# Learning from mutants of a PadR minibinder

The target is a transcription regulator PadR N-terminal domain-containing protein from Actinomycetes.

Target sequence: MLGMVEKHGAGMDSQLRKGVLELVVLTLLEREPTYGGALLDHLKGNEELAVSQGTLYPLLARLRKAGYLDISWEPSPSGPPRKIYAVTDSGRAHLHRLTDLWNSFSAAVSALIR

Starting minibinder sequence: MEKLPEKFKSEPAKRLAKVAIEQSKKHGIVDEDGLTSVGRLGDLIEKKGDKKAEKKADEIAKKMENASFKELDELFDEVIELAAELER

Predicted complex (target, then binder):
């Protein structure tokens, strides 16, 4: 896996994926609050959604600063407490707005390119 | 993790890694996003030889030495942002 992302760089395809990453991340964290490494691993399990830590971690920081994510420090099985991200009420409202926009936009695009 | 400073030849990168680990232990936490980004920032500094980034890493390390829990959390965010800026 190392080096494959660098070979294909950021093209139009990459920009499209980055444009929806916020929706994807908020959706996953609403379903299950977790730490950044676990989220990164989850996204890597789907090649279409795979991102680097250099893309994901700054997004998490920005969403937290915007008030859409909050953190808690929760026990870890083998070590000190971990930083867990969870969607706030404001973040959930934002996620619902993004979801509605995506559903409407994607339907319009799909009808056009069919 | 405790061996992260040994990875680097750059003194600012080494110092930042050392203090980030020491402060995490002092406060009894693991900010995986922050610590991972300390490693990434160190790698980028050595790969690119960016003197401006070295200076910023050193400044962050100095601030961490006496940081409160809240200040440490904010400083880890600064590391995350700096690594992202340098990677671009």
């Amino acid at each position: 896996m190392l080096g494959m992302v660098e070979k294909h760089g950021a093209g139009m395809d990459s920009q499209l994926r980055k444009g929806v990453l916020e929706l994807v991340v908020l959706t996953l964290l609403e379903r299950e609050p977790t730490y950044g490494g676990a989220l990164l691993d989850h996204l890597k399990g789907n090649e279409e959604l795979a991102v680097s830590q250099g893309t994901l971690y700054p997004l998490l920081a920005r969403l937290r600063k915007a008030g859409y994510l909050d953190i808690s420090w929760e026990p870890s099985p083998s070590g000190p407490p971990r930083k867990i991200y969870a969607v706030t009420d404001s973040g959930r409202a934002h996620l619902h707005r993004l979801t509605d926009l995506w559903n409407s936009f994607s339907a319009a695009v799909s009808a056009l390119i069919r | 993790m405790e061996k992260l400073p040994e990875k680097f030849k750059s003194e600012p990168a080494k110092r930042l890694a050392k203090v980030a680990i020491e402060q995490s232990k002092k406060h009894g936490i693991v900010d995986e996003d922050g610590l991972t980004s300390v490693g990434r920032l160190g790698d980028l500094i050595e790969k690119k030889g960016d003197k401006k980034a070295e200076k910023k890493a050193d400044e962050i390390a100095k601030k961490m030495e006496n940081a409160s829990f809240k200040e440490l959390d904010e400083l880890f965010d600064e590391v995350i942002e700096l690594a992202a800026e340098l990677e671009r």

Every structure and binding outcome here is a computed prediction, not a measurement.

How is binding affected by changing A to I at binder position 84, where alanine rests against target P58? Negatively, the prediction says. The mutant cannot be placed reliably on the target, perhaps because a branched side chain is too bulky for a spot that suits a methyl group. The starting sequence remains the working design.

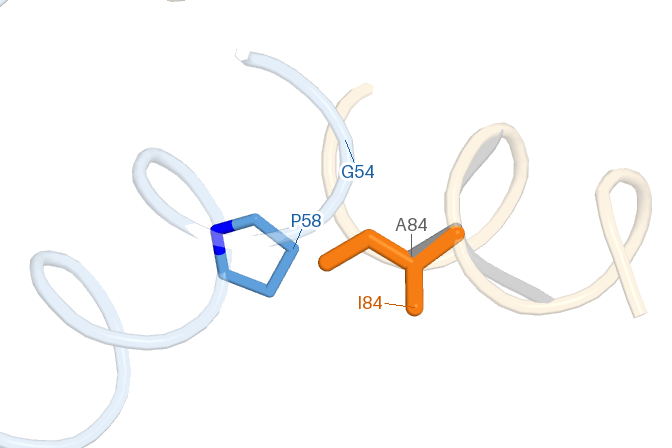
A to I at position 84, overlaid on the earlier pose near target G54 and P58, with the old side chain gray, the new one orange and target residues blue. In every panel, a dashed line is a polar contact in that particular model; a bond that most other predictions lack is treated as absent in the text.

Binder S37 grazes target Y57, and binder I80 lies against target Y57 and P58. Might a mutant with S to D at position 37 and I to E at position 80 bind more poorly? Yes, far poorer binding is expected, and both substitutions are dropped. No dependable pose emerges. Putting charge against these rings is a plausible cost, though neither substitution can be singled out.

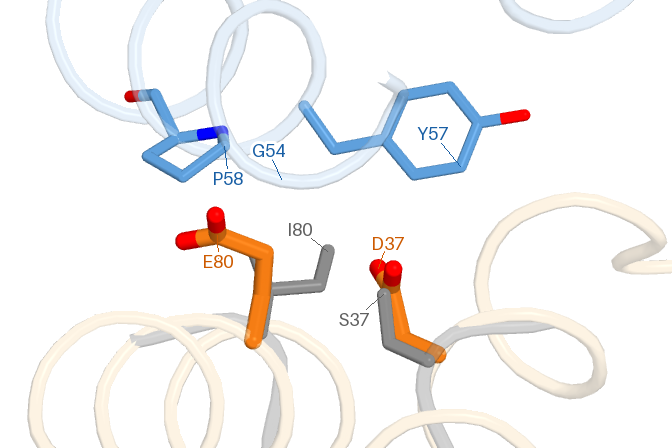
I to E at position 80 and S to D at position 37, overlaid on the earlier pose near target G54, Y57 and P58.

Does E to D at position 87, where the binder just brushes target G54, raise, lower or preserve binding? It roughly preserves predicted binding and is not adopted. The shorter aspartate makes no lasting contact, which suggests the original touch contributes little.

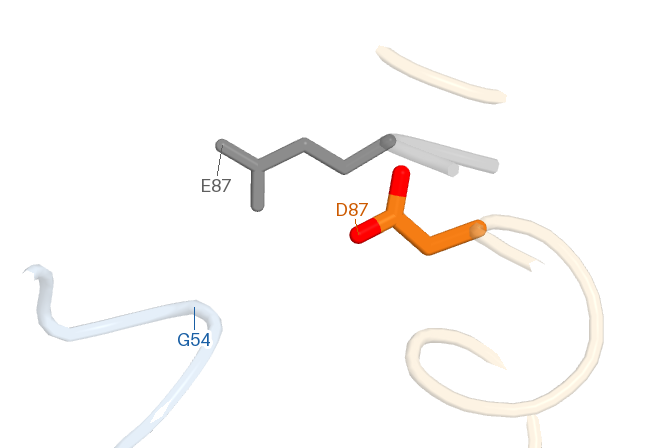
E to D at position 87, with target G54.

If a mutant with I to L at position 80, over target Y57 and P58, were built, would it beat the working design? Probably not; it is predicted to fall short, so isoleucine stays. The bound arrangement becomes uncertain. Leucine has the same size and similar hydrophobicity but branches farther from the backbone, so shape appears to matter here.

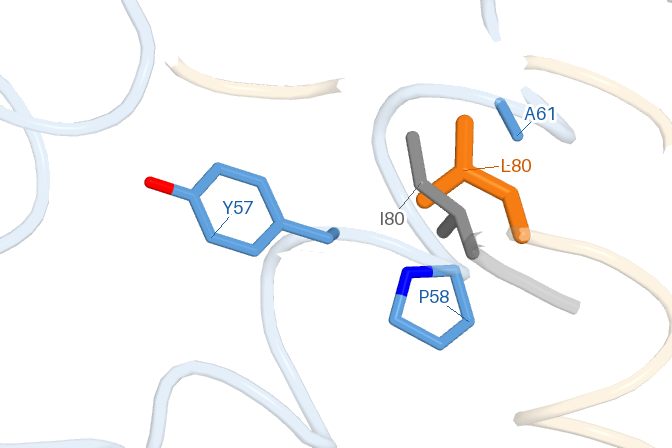
I to L at position 80, with target Y57, P58 and A61.

Binder G28 sits in a loop that skims target P80 and P81. Is G to P at position 28 affinity-enhancing, affinity-reducing or neutral? It is modelled as affinity-reducing and is set aside. The mutant has no convincing pose. Proline restricts the backbone far more than glycine and may deny this loop the shape it needs.

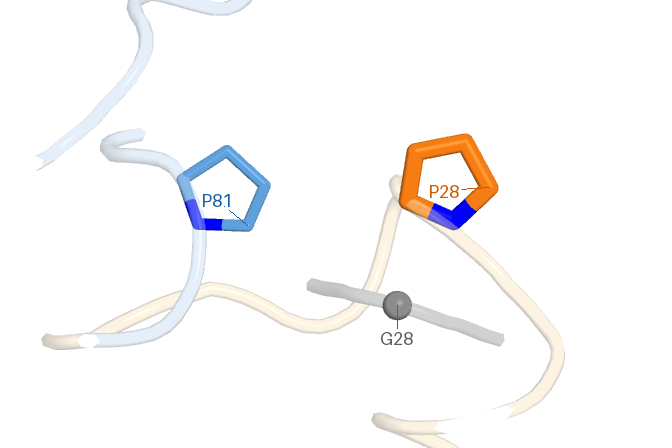
G to P at position 28, with target P81.

In the binder's third helix, D33 touches target Y57 and Y85, hydrogen-bonding to the latter, while binder T36 leans on target Y57. Which binds more strongly, the working design or a mutant with D to L at position 33 and T to W at position 36? Neither; they look equivalent in the prediction, and the working design stands.

Leucine keeps only target Y57, tryptophan spreads over target Q53, G54 and Y57, and binder E32 gains a hydrogen bond to the backbone of target G37. Meanwhile, binder I80 loses its hold on target Y57 and P58. The gains and losses may cancel.

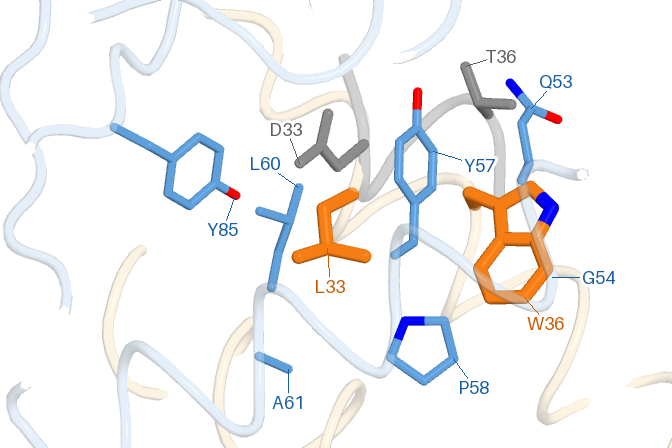
D to L at position 33 and T to W at position 36, with target residues including Q53, G54, Y57 and Y85.

Binder E32 lies against target Y35, and binder S37 only just reaches target Y57. How is binding affected by E to Y at position 32 together with S to L at position 37? Predicted binding weakens, and neither is kept. With no trustworthy pose, contacts cannot explain the loss, although either larger side chain could crowd the interface.

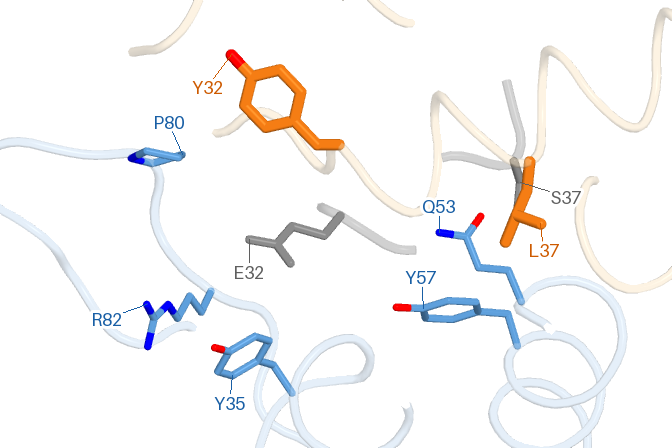
E to Y at position 32 and S to L at position 37, with target Y35, Q53, Y57, P80 and R82.

In the binder's fifth helix, D73 forms salt bridges with target R64 and K83. Might D to I at position 73 be expected to weaken binding? No; the mutant is predicted to bind better and becomes the working design.

Isoleucine settles against target W73, while binder D31 loses its contact with that ring. A hydrophobic partner for tryptophan is apparently worth more than these salt bridges, perhaps because binder D77 and D31 already offer acidic partners to target R64 and K83.

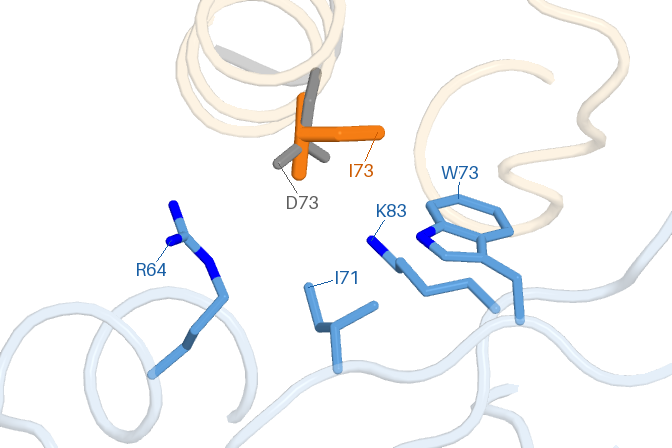
D to I at position 73, with target R64, I71, W73 and K83.

Binder V30 now touches target P80 and makes backbone hydrogen bonds with target P81 and K83, while binder E87 grazes target G54. Do V to I at position 30 and E to D at position 87 raise, lower or preserve binding? They about preserve it in the computation and are not carried forward.

Isoleucine retains target P80 and P81 but loses the bond to target K83, aspartate has no stable contact, and binder E74 gains a salt bridge with target R64. These small exchanges seem to balance.

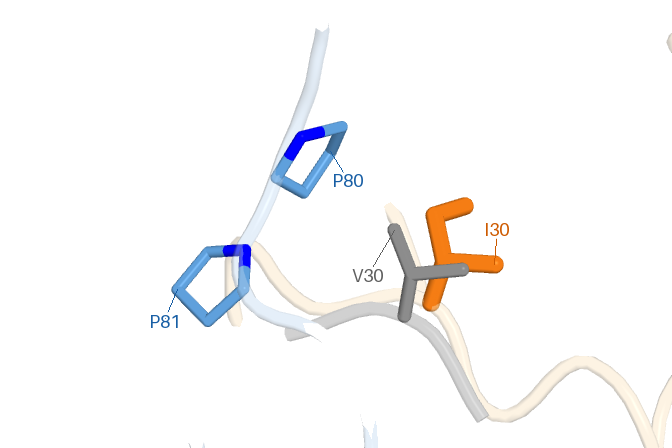
V to I at position 30, with target P80 and P81.

Binder D31 lies against target K83 and pairs with its charge, and binder E81 forms a salt bridge with target K65. Would a mutant with D to Y at position 31 and E to D at position 81 beat the working design? Probably not; it is predicted to fall far short and is discarded. Its placement is unreliable. Removing an acid beside target K83 is a possible cause, but shortening the other acid may also contribute.

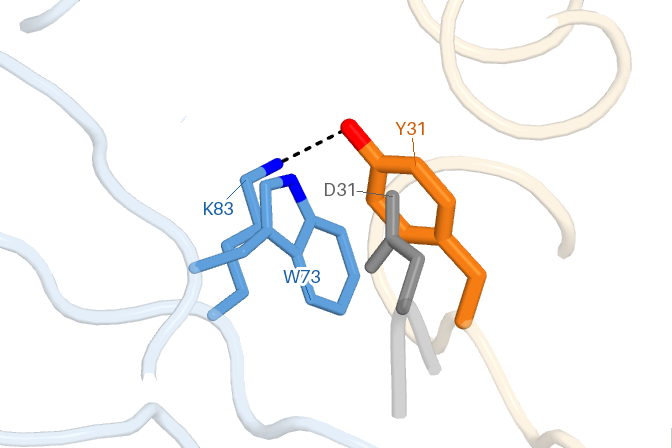
D to Y at position 31, with target W73 and K83.

Binder V30 still meets target P80, P81 and K83, while binder D33 touches target Y57 and hydrogen-bonds to target Y85. Is the combination of V to S at position 30 and D to E at position 33 affinity-enhancing, affinity-reducing or neutral? It is predicted to be strongly affinity-enhancing, and both substitutions enter the working design.

Serine keeps the contact with target P80 and the backbone bond to target P81. Glutamate nestles against target G36, Y57 and Y85, hydrogen-bonds to that glycine's backbone and forms a salt bridge with target K83. Binder E74 also pairs with target R64. Glutamate's extra methylene plausibly lets it reach partners that aspartate cannot, but the gain belongs to the pair, since neither is tested alone.

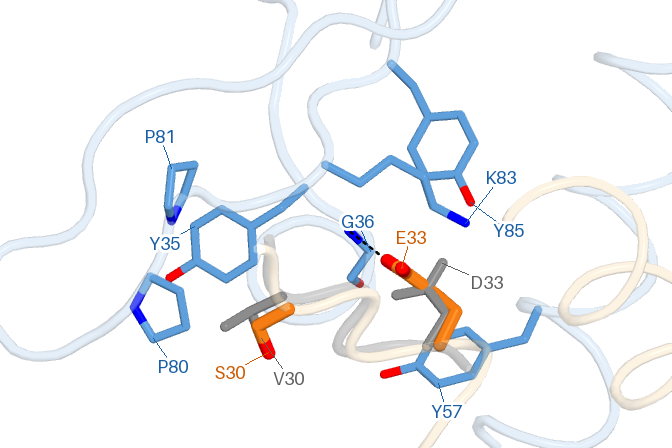
D to E at position 33 and V to S at position 30, with target residues including G36, Y57, P80, P81, K83 and Y85.

Binder D77 touches target A61 and pairs with target R64, and binder I80 covers target Y57 and P58. Which binds more strongly, the working design or a mutant with D to L at position 77 and I to W at position 80? The working design does, by a wide predicted margin, and it stays. No reliable complex emerges for the mutant. The missing charge, the bulky tryptophan or both could be responsible.

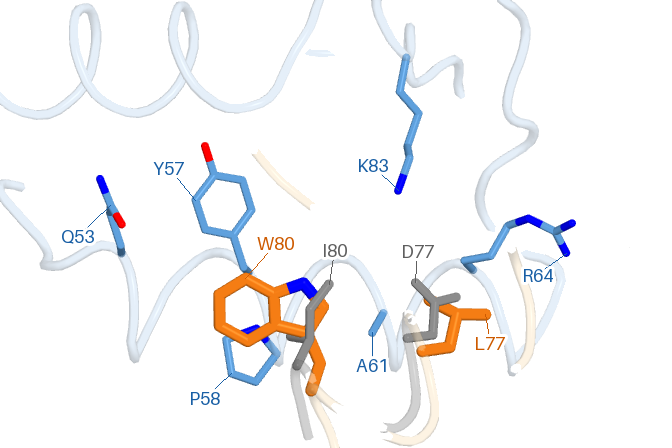
I to W at position 80 and D to L at position 77, with target residues including Y57, P58, A61 and R64.

How is binding affected by T to E at position 36, where threonine leans on target Y57? It isn't, really, according to the prediction, so threonine remains. Glutamate keeps that contact and adds a hydrogen bond to the tyrosine, while binder E32 meets target R82 in a salt bridge. The cost of pulling charged groups away from water may offset these bonds.

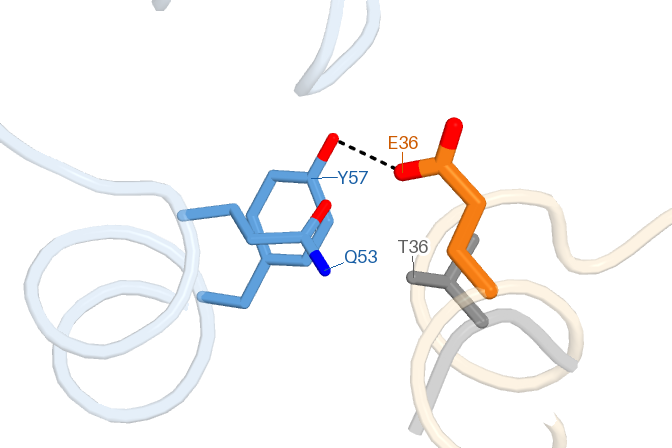
T to E at position 36, with target Q53 and Y57.

Binder E81 now only brushes target A61 and R62. Might E to P at position 81 be expected to weaken binding? Yes, much poorer binding is expected, and glutamate stays. Proline has no lasting target contact. Binder D31 regains target W73, but binder E33 loses its packing against target G36, and binder D77 against target A61. Lacking a backbone hydrogen-bond donor, proline probably distorts the fifth helix, which carries much of the interface.

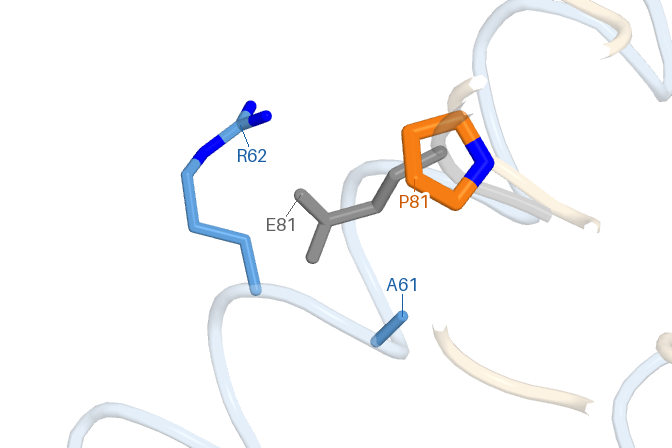
E to P at position 81, with target A61 and R62.

E11 and A20, in the binder's second helix, make no stable target contact. Do E to P at position 11 and A to M at position 20 raise, lower or preserve binding? Predicted binding is roughly preserved, and neither is adopted. Both new residues stay off the target, which may explain the tolerance. Binder D31 picks up target W73 and binder I73 picks up target I71, without evident benefit.

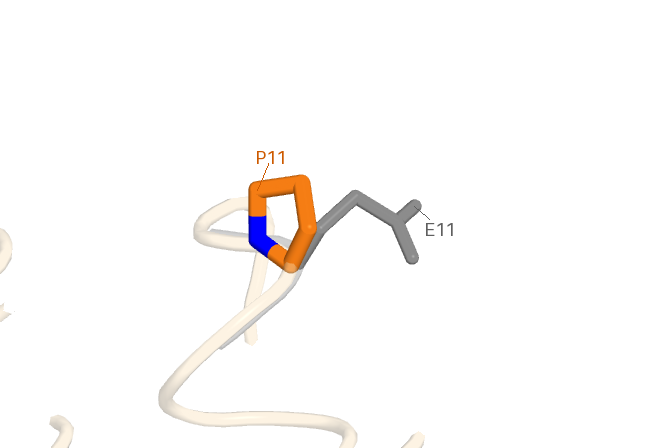
E to P at position 11, with no target residue near enough to draw.

Binder E11 lies off the interface, and binder T36 rests on target Y57. Would a mutant combining E to P at position 11 with T to E at position 36 beat the working design? Probably not; they are predicted to be even, and the working design is unchanged. Proline remains out of contact, glutamate hydrogen-bonds to target Y57, and binder E32 pairs with target R82. Again these polar additions seem to bring little.

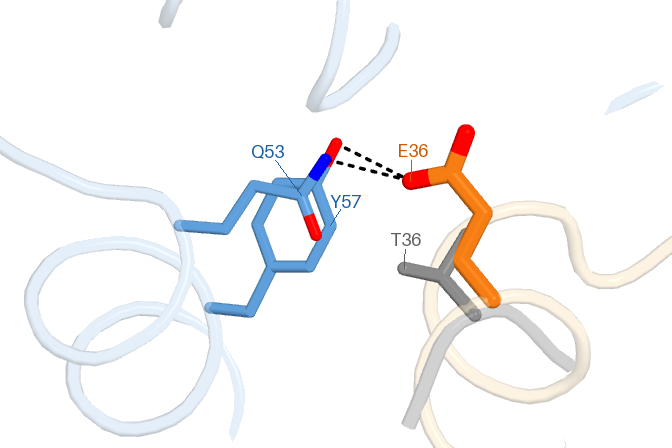
T to E at position 36, with target Q53 and Y57.

The best design overall carries V to S at position 30, D to E at position 33 and D to I at position 73. It has a confidently modelled interface and is predicted to bind far better than the start.

Final sequence: MEKLPEKFKSEPAKRLAKVAIEQSKKHGISDEEGLTSVGRLGDLIEKKGDKKAEKKADEIAKKMENASFKELIELFDEVIELAAELER

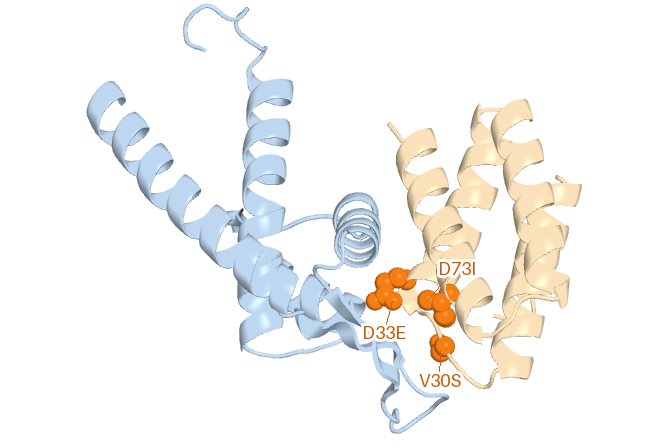
The final complex, with the target pale blue, the binder pale orange and side chains that differ from the start as orange spheres.

The predictions favor a binder that covers target W73 with hydrophobic side chains, here at positions 29, 69 and 73. They also favor acids at binder positions 31 and 33 facing target K83, and at 74 and 77 facing target R64. The longer glutamate at position 33, which reaches the backbone of target G36, does well alongside serine at position 30, whose backbone bonds to target P81. Around target Y57 and P58, fit appears to count: isoleucine at binder position 80, a small alanine at 84, and either threonine or glutamate at 36.

The same predictions argue against proline at binder positions 28 and 81, extra bulk at 84, and even a leucine at 80. More tentatively, because the evidence comes from paired substitutions, they discourage giving up the acids at 31 and 77 or enlarging positions 32 and 37 together.